# A nanobody on the surface of MraZ

The binder covers a mixed surface on MraZ, a transcriptional regulator from Bacillota. The target's N-terminal segment offers exposed backbone and an acidic side chain, a nearby strand adds small residues, and the C-terminal helices and loops supply a hydrophobic patch. All structures and binding outcomes here come from computation, and none has been measured.

Target sequence: MLIGEYQHIVDAKGRVFIPARFREELGLRFIVSKGLDNCLFVYSIKEWALLEEKIRSLPLSKARNLQRFFFAGAAEVEADKQGRVLIPQSLRDYASLTKEVTIIGASNRVEIWDKQKWEDMCEGITPQSIAEAMDELGF

Starting nanobody: EVQLVESGGGLVQPGGSLTLSCAASGFTIDGLQMAWYRQAPGKKRELVAFIRAFGKTGYMDSVKGRFTISRDNAKNSVYLQMNSLRAEDTAVYYCAAIDLAAGWGSWGQGTLVTVSS

Folding the sequences together gives this model.
Amino acid sequence: MLIGEYQHIVDAKGRVFIPARFREELGLRFIVSKGLDNCLFVYSIKEWALLEEKIRSLPLSKARNLQRFFFAGAAEVEADKQGRVLIPQSLRDYASLTKEVTIIGASNRVEIWDKQKWEDMCEGITPQSIAEAMDELGF
Amino acid sequence: EVQLVESGGGLVQPGGSLTLSCAASGFTIDGLQMAWYRQAPGKKRELVAFIRAFGKTGYMDSVKGRFTISRDNAKNSVYLQMNSLRAEDTAVYYCAAIDLAAGWGSWGQGTLVTVSS
């Protein structure tokens, strides 16, 4: 299960360090694609195949749009010895990845965000919203 | 086996101080949001304080300036320093680890804090 939030940078070559905790579940090679809300989704090969299967089970008109969104720009990548992965320029442009990034676990995938966009997304996190989430988790 | 174990509760007079500790085992708190909750008898559980993976904190209004949450990732532990304690702070205090993006949470059994003359 992928959990946790980490901060890193995009280097001059467009490489991003992937935390070892995530690489243990993602494997040596994994898929980076466009994500919702202008972030990147990162899937293990196994999880990517499950996503593909789900999309193919939808009505053709919906399946085509999702295929174009997720698959057309996706890249299979491999982390180097230092645990960094080269993110293709088109994906970095889509997610506005220029310097500081936040990398999070989202259960069955990893997400890579521009740090400021992630902070803006999290602005709604308040003591009350956390208490409500804890109630939903059975706390 | 994922566990959070709270300690440091007890009886204290109004105006006093206590430090609560929370030790995690079976997982690392590194990268996780941590929180303290409390529940007084007959009342709803309420968030007291949280600390994000990178140290940003938040507090409920009634404890701001009196309570301080901190984390020590190397010791896999979270703390709540409670100063200027009041009778209304009497509750069972629970430590929690939360990841909203993954829909994951873990919490302990709690430690009792009693503020009484």

Numbering runs sequentially along each chain rather than by an antibody scheme, and residues belong to the binder unless marked as the target's. Each candidate is compared with the parent sequence, the best design up to that point.

At the start, the binder's CDR1 loop lies along the target's N-terminal strand. CDR2 spans that strand and the helices, CDR3 reaches both ends of the target chain, and framework residues cover the hydrophobic patch.

## CDR3 and the target's N-terminal segment

Assume L100D and G103R are introduced. Is binding predicted to drop?

Prediction: Yes, sharply. In the parent sequence, these CDR3 residues only graze target A133 and L137, and the candidate has no reliable bound arrangement. Placing charges beside nonpolar surface may cost them their water without providing a partner.

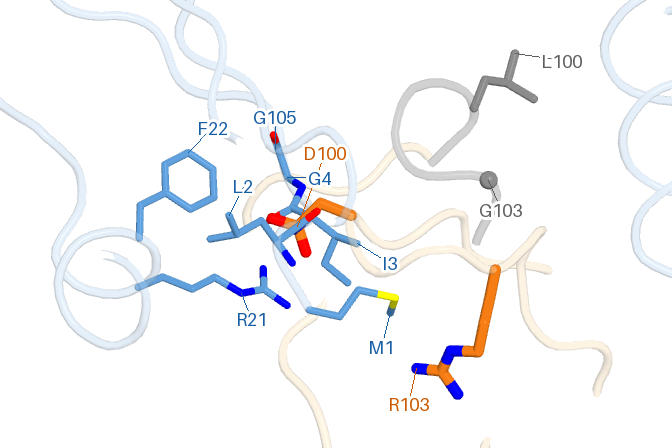
L100D and G103R are overlaid on the parent pose near target I3, G4 and R21, with old side chains gray, new ones orange and target residues blue. Only one of the repeated predictions is pictured each time, with dashes for its possible hydrogen bonds; the text goes by what most predictions agree on, which may be fewer bonds.

If F54S and W104F are made, does binding suffer?

Prediction: Yes, binding is expected to suffer. F54 in CDR2 rests against target E5, Y6 and Q7, while W104 in CDR3 covers target M1 and I3. Both replacements are smaller, so lost packing is plausible, but the candidate cannot be placed with confidence and neither mutation is tested alone.

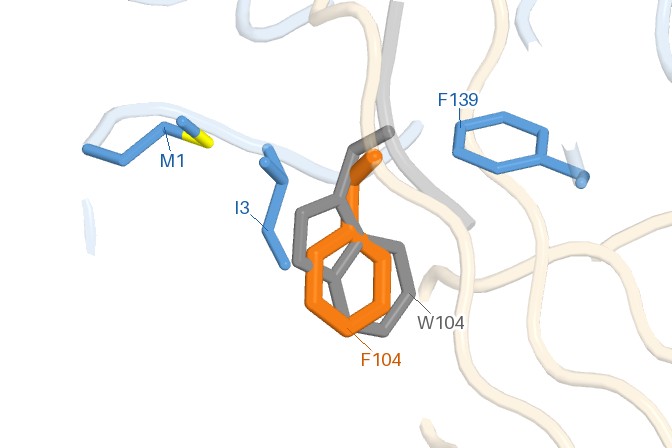
W104F is shown with target M1, I3 and F139.

Does a candidate with G31L, D99S and G103D bind more tightly or more loosely than the parent sequence?

Prediction: Much more loosely, as modelled. G31 in CDR1 makes a backbone-to-backbone hydrogen bond with target E5. D99 contacts target I3 and hydrogen-bonds to the backbone of target G4, while G103 skims target L137. No dependable pose emerges afterward. A side chain at position 31 might obstruct the backbone pairing, though any of the three could contribute.

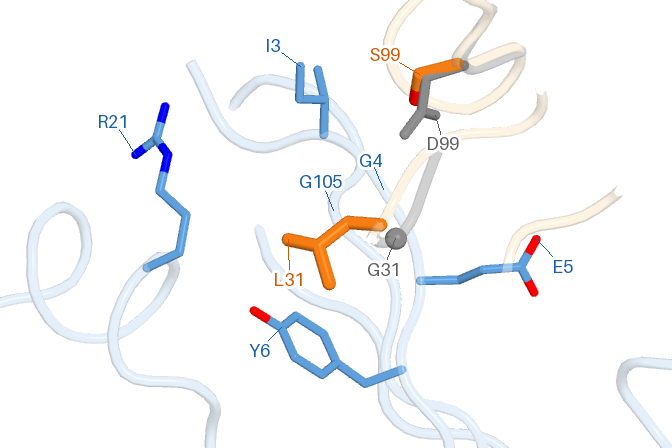
G31L and D99S are shown beside target I3, G4, E5 and Y6.

Which direction does binding move with G31I, D99T and G103N?

Prediction: Computed binding moves steeply downward. The same contacts with target E5, I3, G4 and L137 are at stake, and the new geometry is again uncertain. All three replacements are neutral, so added charge cannot explain both results. Losing the compact, flexible glycines is one possible common cause.

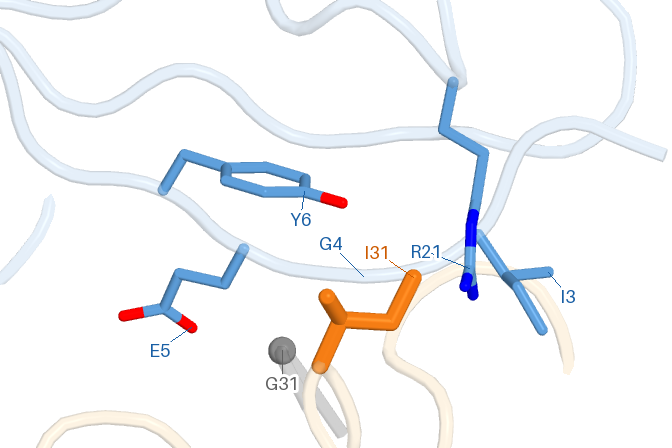
G31I is shown with target G4, E5, Y6 and R21.

True or false: with T28E and W104D, the binder no longer binds as well as the parent sequence.

Prediction: True, it is predicted to bind far less well. T28 in CDR1 lightly touches target R21, and W104 lies against target M1 and I3. Glutamate could in principle pair with arginine, but no trustworthy pose supports that. Trading a broad indole ring for a small acid probably sacrifices hydrophobic packing.

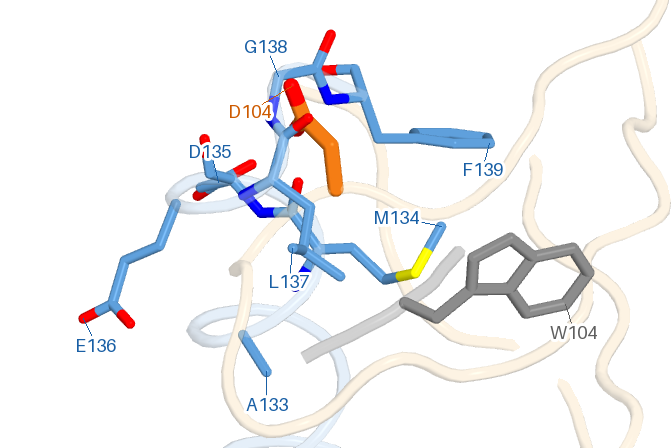
W104D is overlaid on the parent pose, with target M134, L137 and F139 among the residues drawn.

## The target's helices and the neighboring strands

Assume I98Y and W104I are introduced. Is binding predicted to fall?

Prediction: Yes, by a wide margin. I98 in CDR3 sits against M134 on a target helix, and W104 meets target M1 and I3. The candidate finds no convincing fit. Both replacements retain nonpolar surface, which suggests that shape matters as well as hydrophobicity.

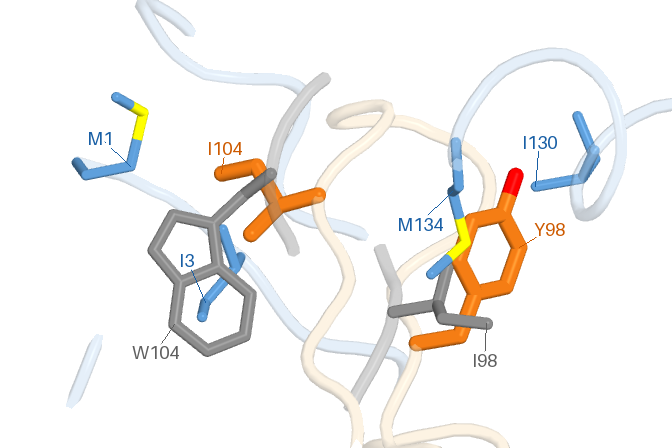
W104I and I98Y are shown with target M1, I3, I130 and M134.

If F50V and A101Y are made, does binding suffer?

Prediction: Yes, modelled binding suffers badly. F50 in CDR2 covers target P127 and I130, while A101 in CDR3 brushes target I104, G105 and A106. Valine may fall short of the helix, and tyrosine may crowd the strand. With the candidate's placement unresolved, both remain inferences.

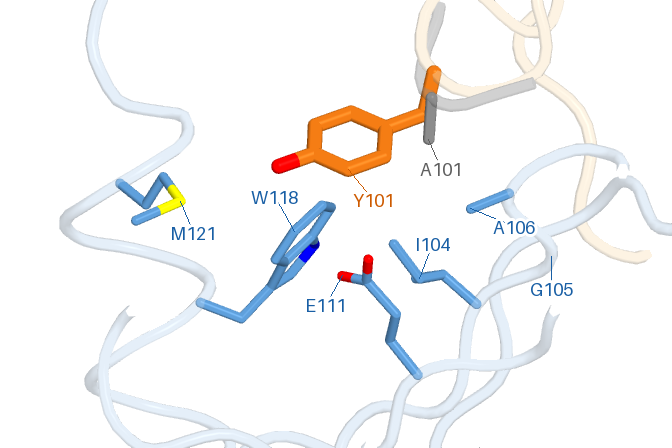
A101Y is shown near target I104, G105, A106 and W118.

Do D30K and G105E make the binder hold the target more tightly or more loosely?

Prediction: Far more loosely, by computation. D30 has a backbone hydrogen bond with target Y6, and the binder's G105 just reaches target L137. The mutations reverse one charge and add another, and no clear pose results. The original contacts do not readily explain so large a loss.

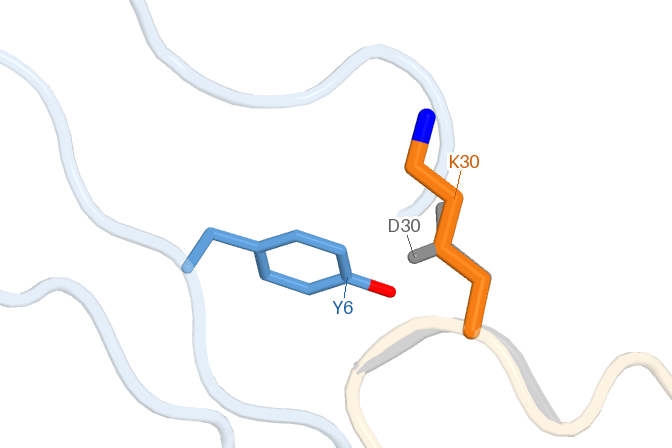
D30K is overlaid on the parent pose beside target Y6.

Which direction does binding move with F54T and D99S?

Prediction: Upward, in the model, and this candidate becomes the parent sequence. Where F54 lies against target E5, Y6 and Q7, T54 only grazes target E5, Q7 and E119. S99 keeps the contact with target I3 but gives up the hydrogen bond to target G4, and A101 now settles against target A106.

Removing a partly buried charge may help CDR3 seat itself, although neither mutation can take sole credit. The result also suggests that D99S is not the main problem in its earlier combination with G31L and G103D.

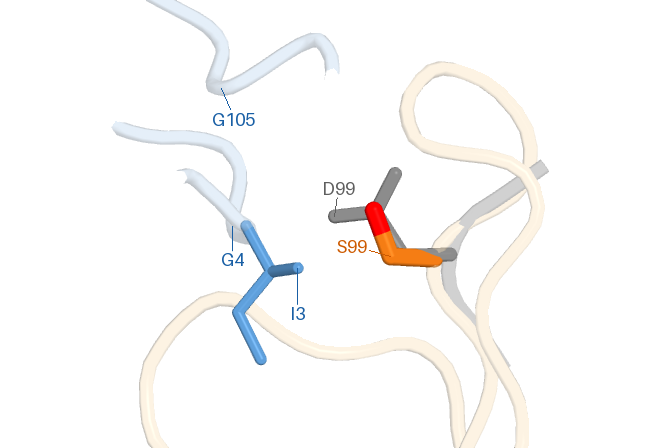
D99S is shown with target I3, G4 and G105.

True or false: S99F and W104F leave the binder weaker than its new parent sequence.

Prediction: True, predicted binding is much weaker. S99 and W104 both lean on target I3, and the candidate cannot be positioned reliably. Phenylalanine may be too large at the first position and too small at the second.

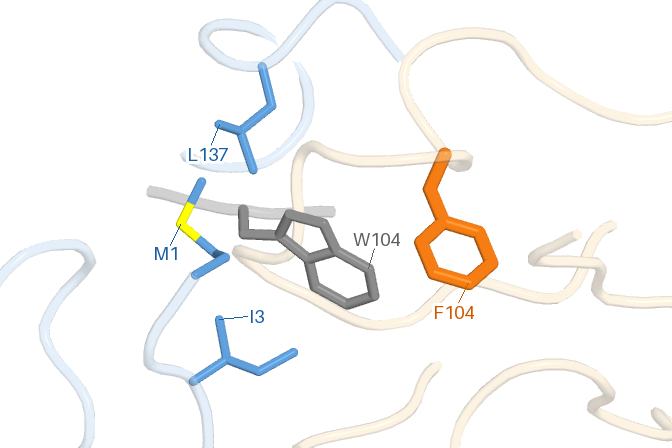
W104F is overlaid on the parent pose near target M1, I3 and L137.

Assume Y59R and G103Y are introduced. Is binding predicted to drop?

Prediction: Yes, it is predicted to drop. At position 59 in CDR2, arginine skims target P127 just as tyrosine does. Y103 turns a glancing contact with target L137 into firm packing, but other contacts disappear: R45 with target F139, A102 with target I3, and W107 with target G138. The added ring may gain its contact by displacing its neighbors.

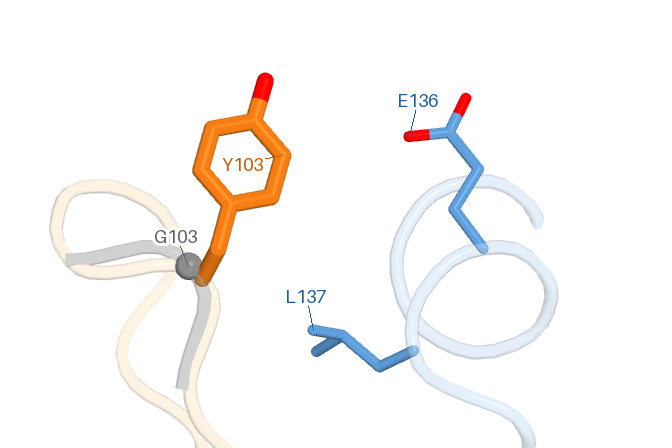
G103Y is shown with target E136 and L137.

## CDR1, CDR2 and the surface around target E5

If D30G, Q33I and A53S are made, does binding suffer?

Prediction: No, binding is expected to improve, and all three mutations enter the parent sequence. G30 loses the hydrogen bond with target Y6 and has no lasting contact. Q33 brushes target I125 and I130, whereas I33 brushes only the latter. Position 53 stays in light contact with target E5, and framework residues Y37, R45 and W107 lose some packing.

These contacts do not explain the gain, though isoleucine may suit its nonpolar surroundings better than glutamine does.

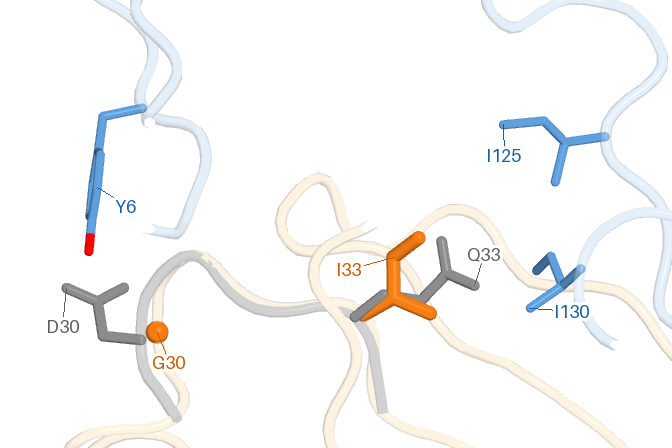
D30G and Q33I are shown with target Y6, I125 and I130.

Does a candidate carrying F50L, R52T and L100H bind more tightly or more loosely?

Prediction: It is modelled as binding far more loosely. In the parent sequence, F50 spreads across target I125, T126, P127 and I130, and L100 also meets target I130. R52 forms salt bridges with target E5 and E119 and rests on target C122. The new contacts are uncertain, but threonine cannot form those salt bridges, and the other mutations probably weaken the hydrophobic cover.

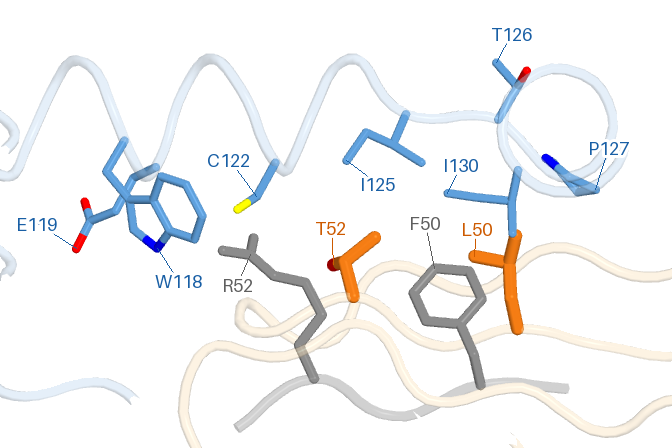
F50L and R52T are shown with target E119, C122, P127 and I130.

Which direction does binding move with L32Y, Y59A and G103L?

Prediction: Expected binding moves a long way down. L32 nestles against target I3, while Y59 has only slight contact with target P127, and G103 with target L137 and F139. The candidate yields no credible pose. Extra bulk at position 32 or 103 could be responsible, as could losing the ring at 59.

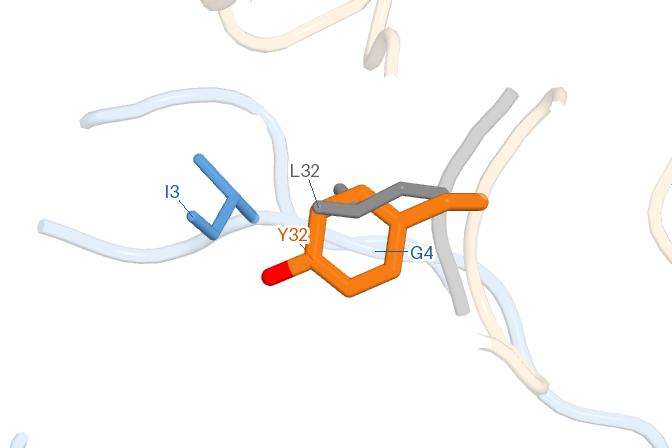
L32Y is shown beside target I3 and G4.

True or false: with S53A and S106N, the binder no longer binds as well as the parent sequence.

Prediction: False, it is predicted to bind better, and both mutations are kept. The restored A53 fits against target E5, which S53 only grazes. Position 106 in CDR3 has no persistent target contact as either residue. The closer fit at 53 is a possible explanation, but an indirect effect of N106 cannot be excluded.

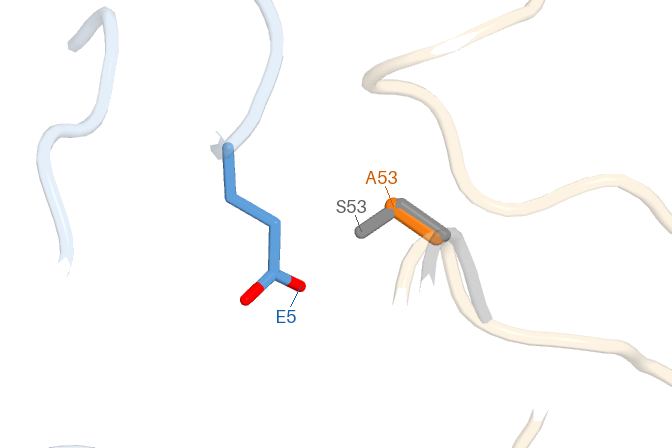
S53A is shown beside target E5.

Assume T28W and S99Y are introduced. Is binding predicted to drop?

Prediction: Yes, greatly, so the parent sequence stands. T28 now hydrogen-bonds to target R21, and S99 tucks against target I3. With the two aromatic replacements, no reliable complex emerges. Tryptophan lacks threonine's hydroxyl, and tyrosine at 99 may overcrowd the site, as suspected for phenylalanine.

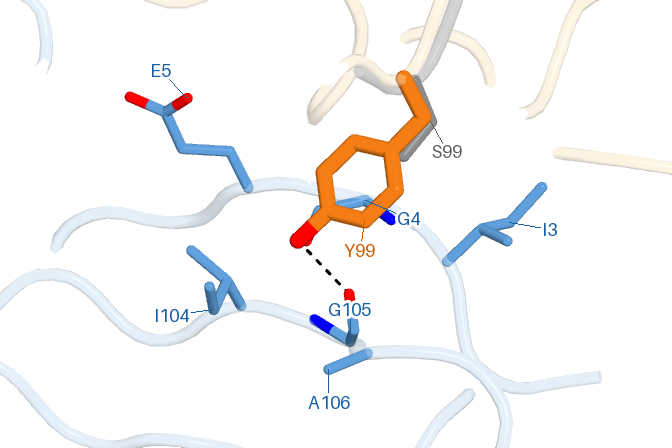
S99Y is shown with target I3, G4, G105 and A106.

## The interface as a whole

The best design carries D30G, Q33I, F54T, D99S and S106N. It is predicted to bind far better than the starting nanobody, with a confidently modelled interface.

Final sequence: EVQLVESGGGLVQPGGSLTLSCAASGFTIGGLIMAWYRQAPGKKRELVAFIRATGKTGYMDSVKGRFTISRDNAKNSVYLQMNSLRAEDTAVYYCAAISLAAGWGNWGQGTLVTVSS

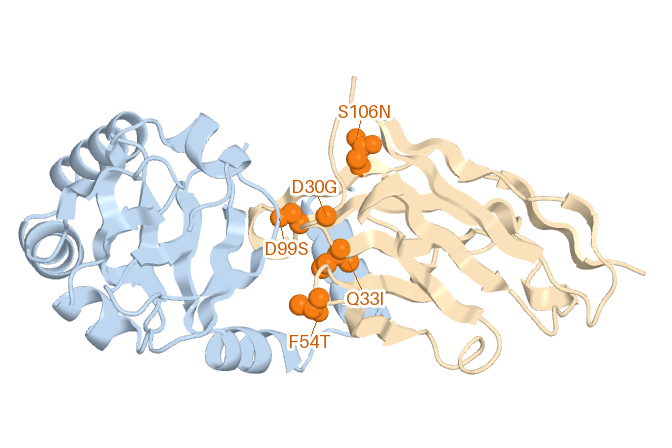
The final complex shows the target in pale blue and the binder in pale orange, with side chains that differ from the start as orange spheres.

The predictions favor a binder that covers two hydrophobic areas. L32, A102 and W104 gather around target I3, with the tryptophan also reaching target M1. On the C-terminal side, I33, L47, F50 and L100 surround target I130, I98 meets target M134, and W107 meets target F139. Polar contacts complete the fit: arginine at 52 bridges target E5 and E119, glycine at 31 pairs with the backbone of target E5, and threonine at 28 hydrogen-bonds to target R21.

They also favor small, uncharged side chains near the target's strands: alanine at 53 and 101, threonine at 54 and serine at 99. They argue against aromatic bulk at 99 or 101 and against charges beside the hydrophobic surfaces. Every candidate that replaces G31, F50, R52, G103 or W104 has weaker predicted binding, so these are sensible residues to keep. Because the mutations always come in groups, each preference at a single position remains an inference.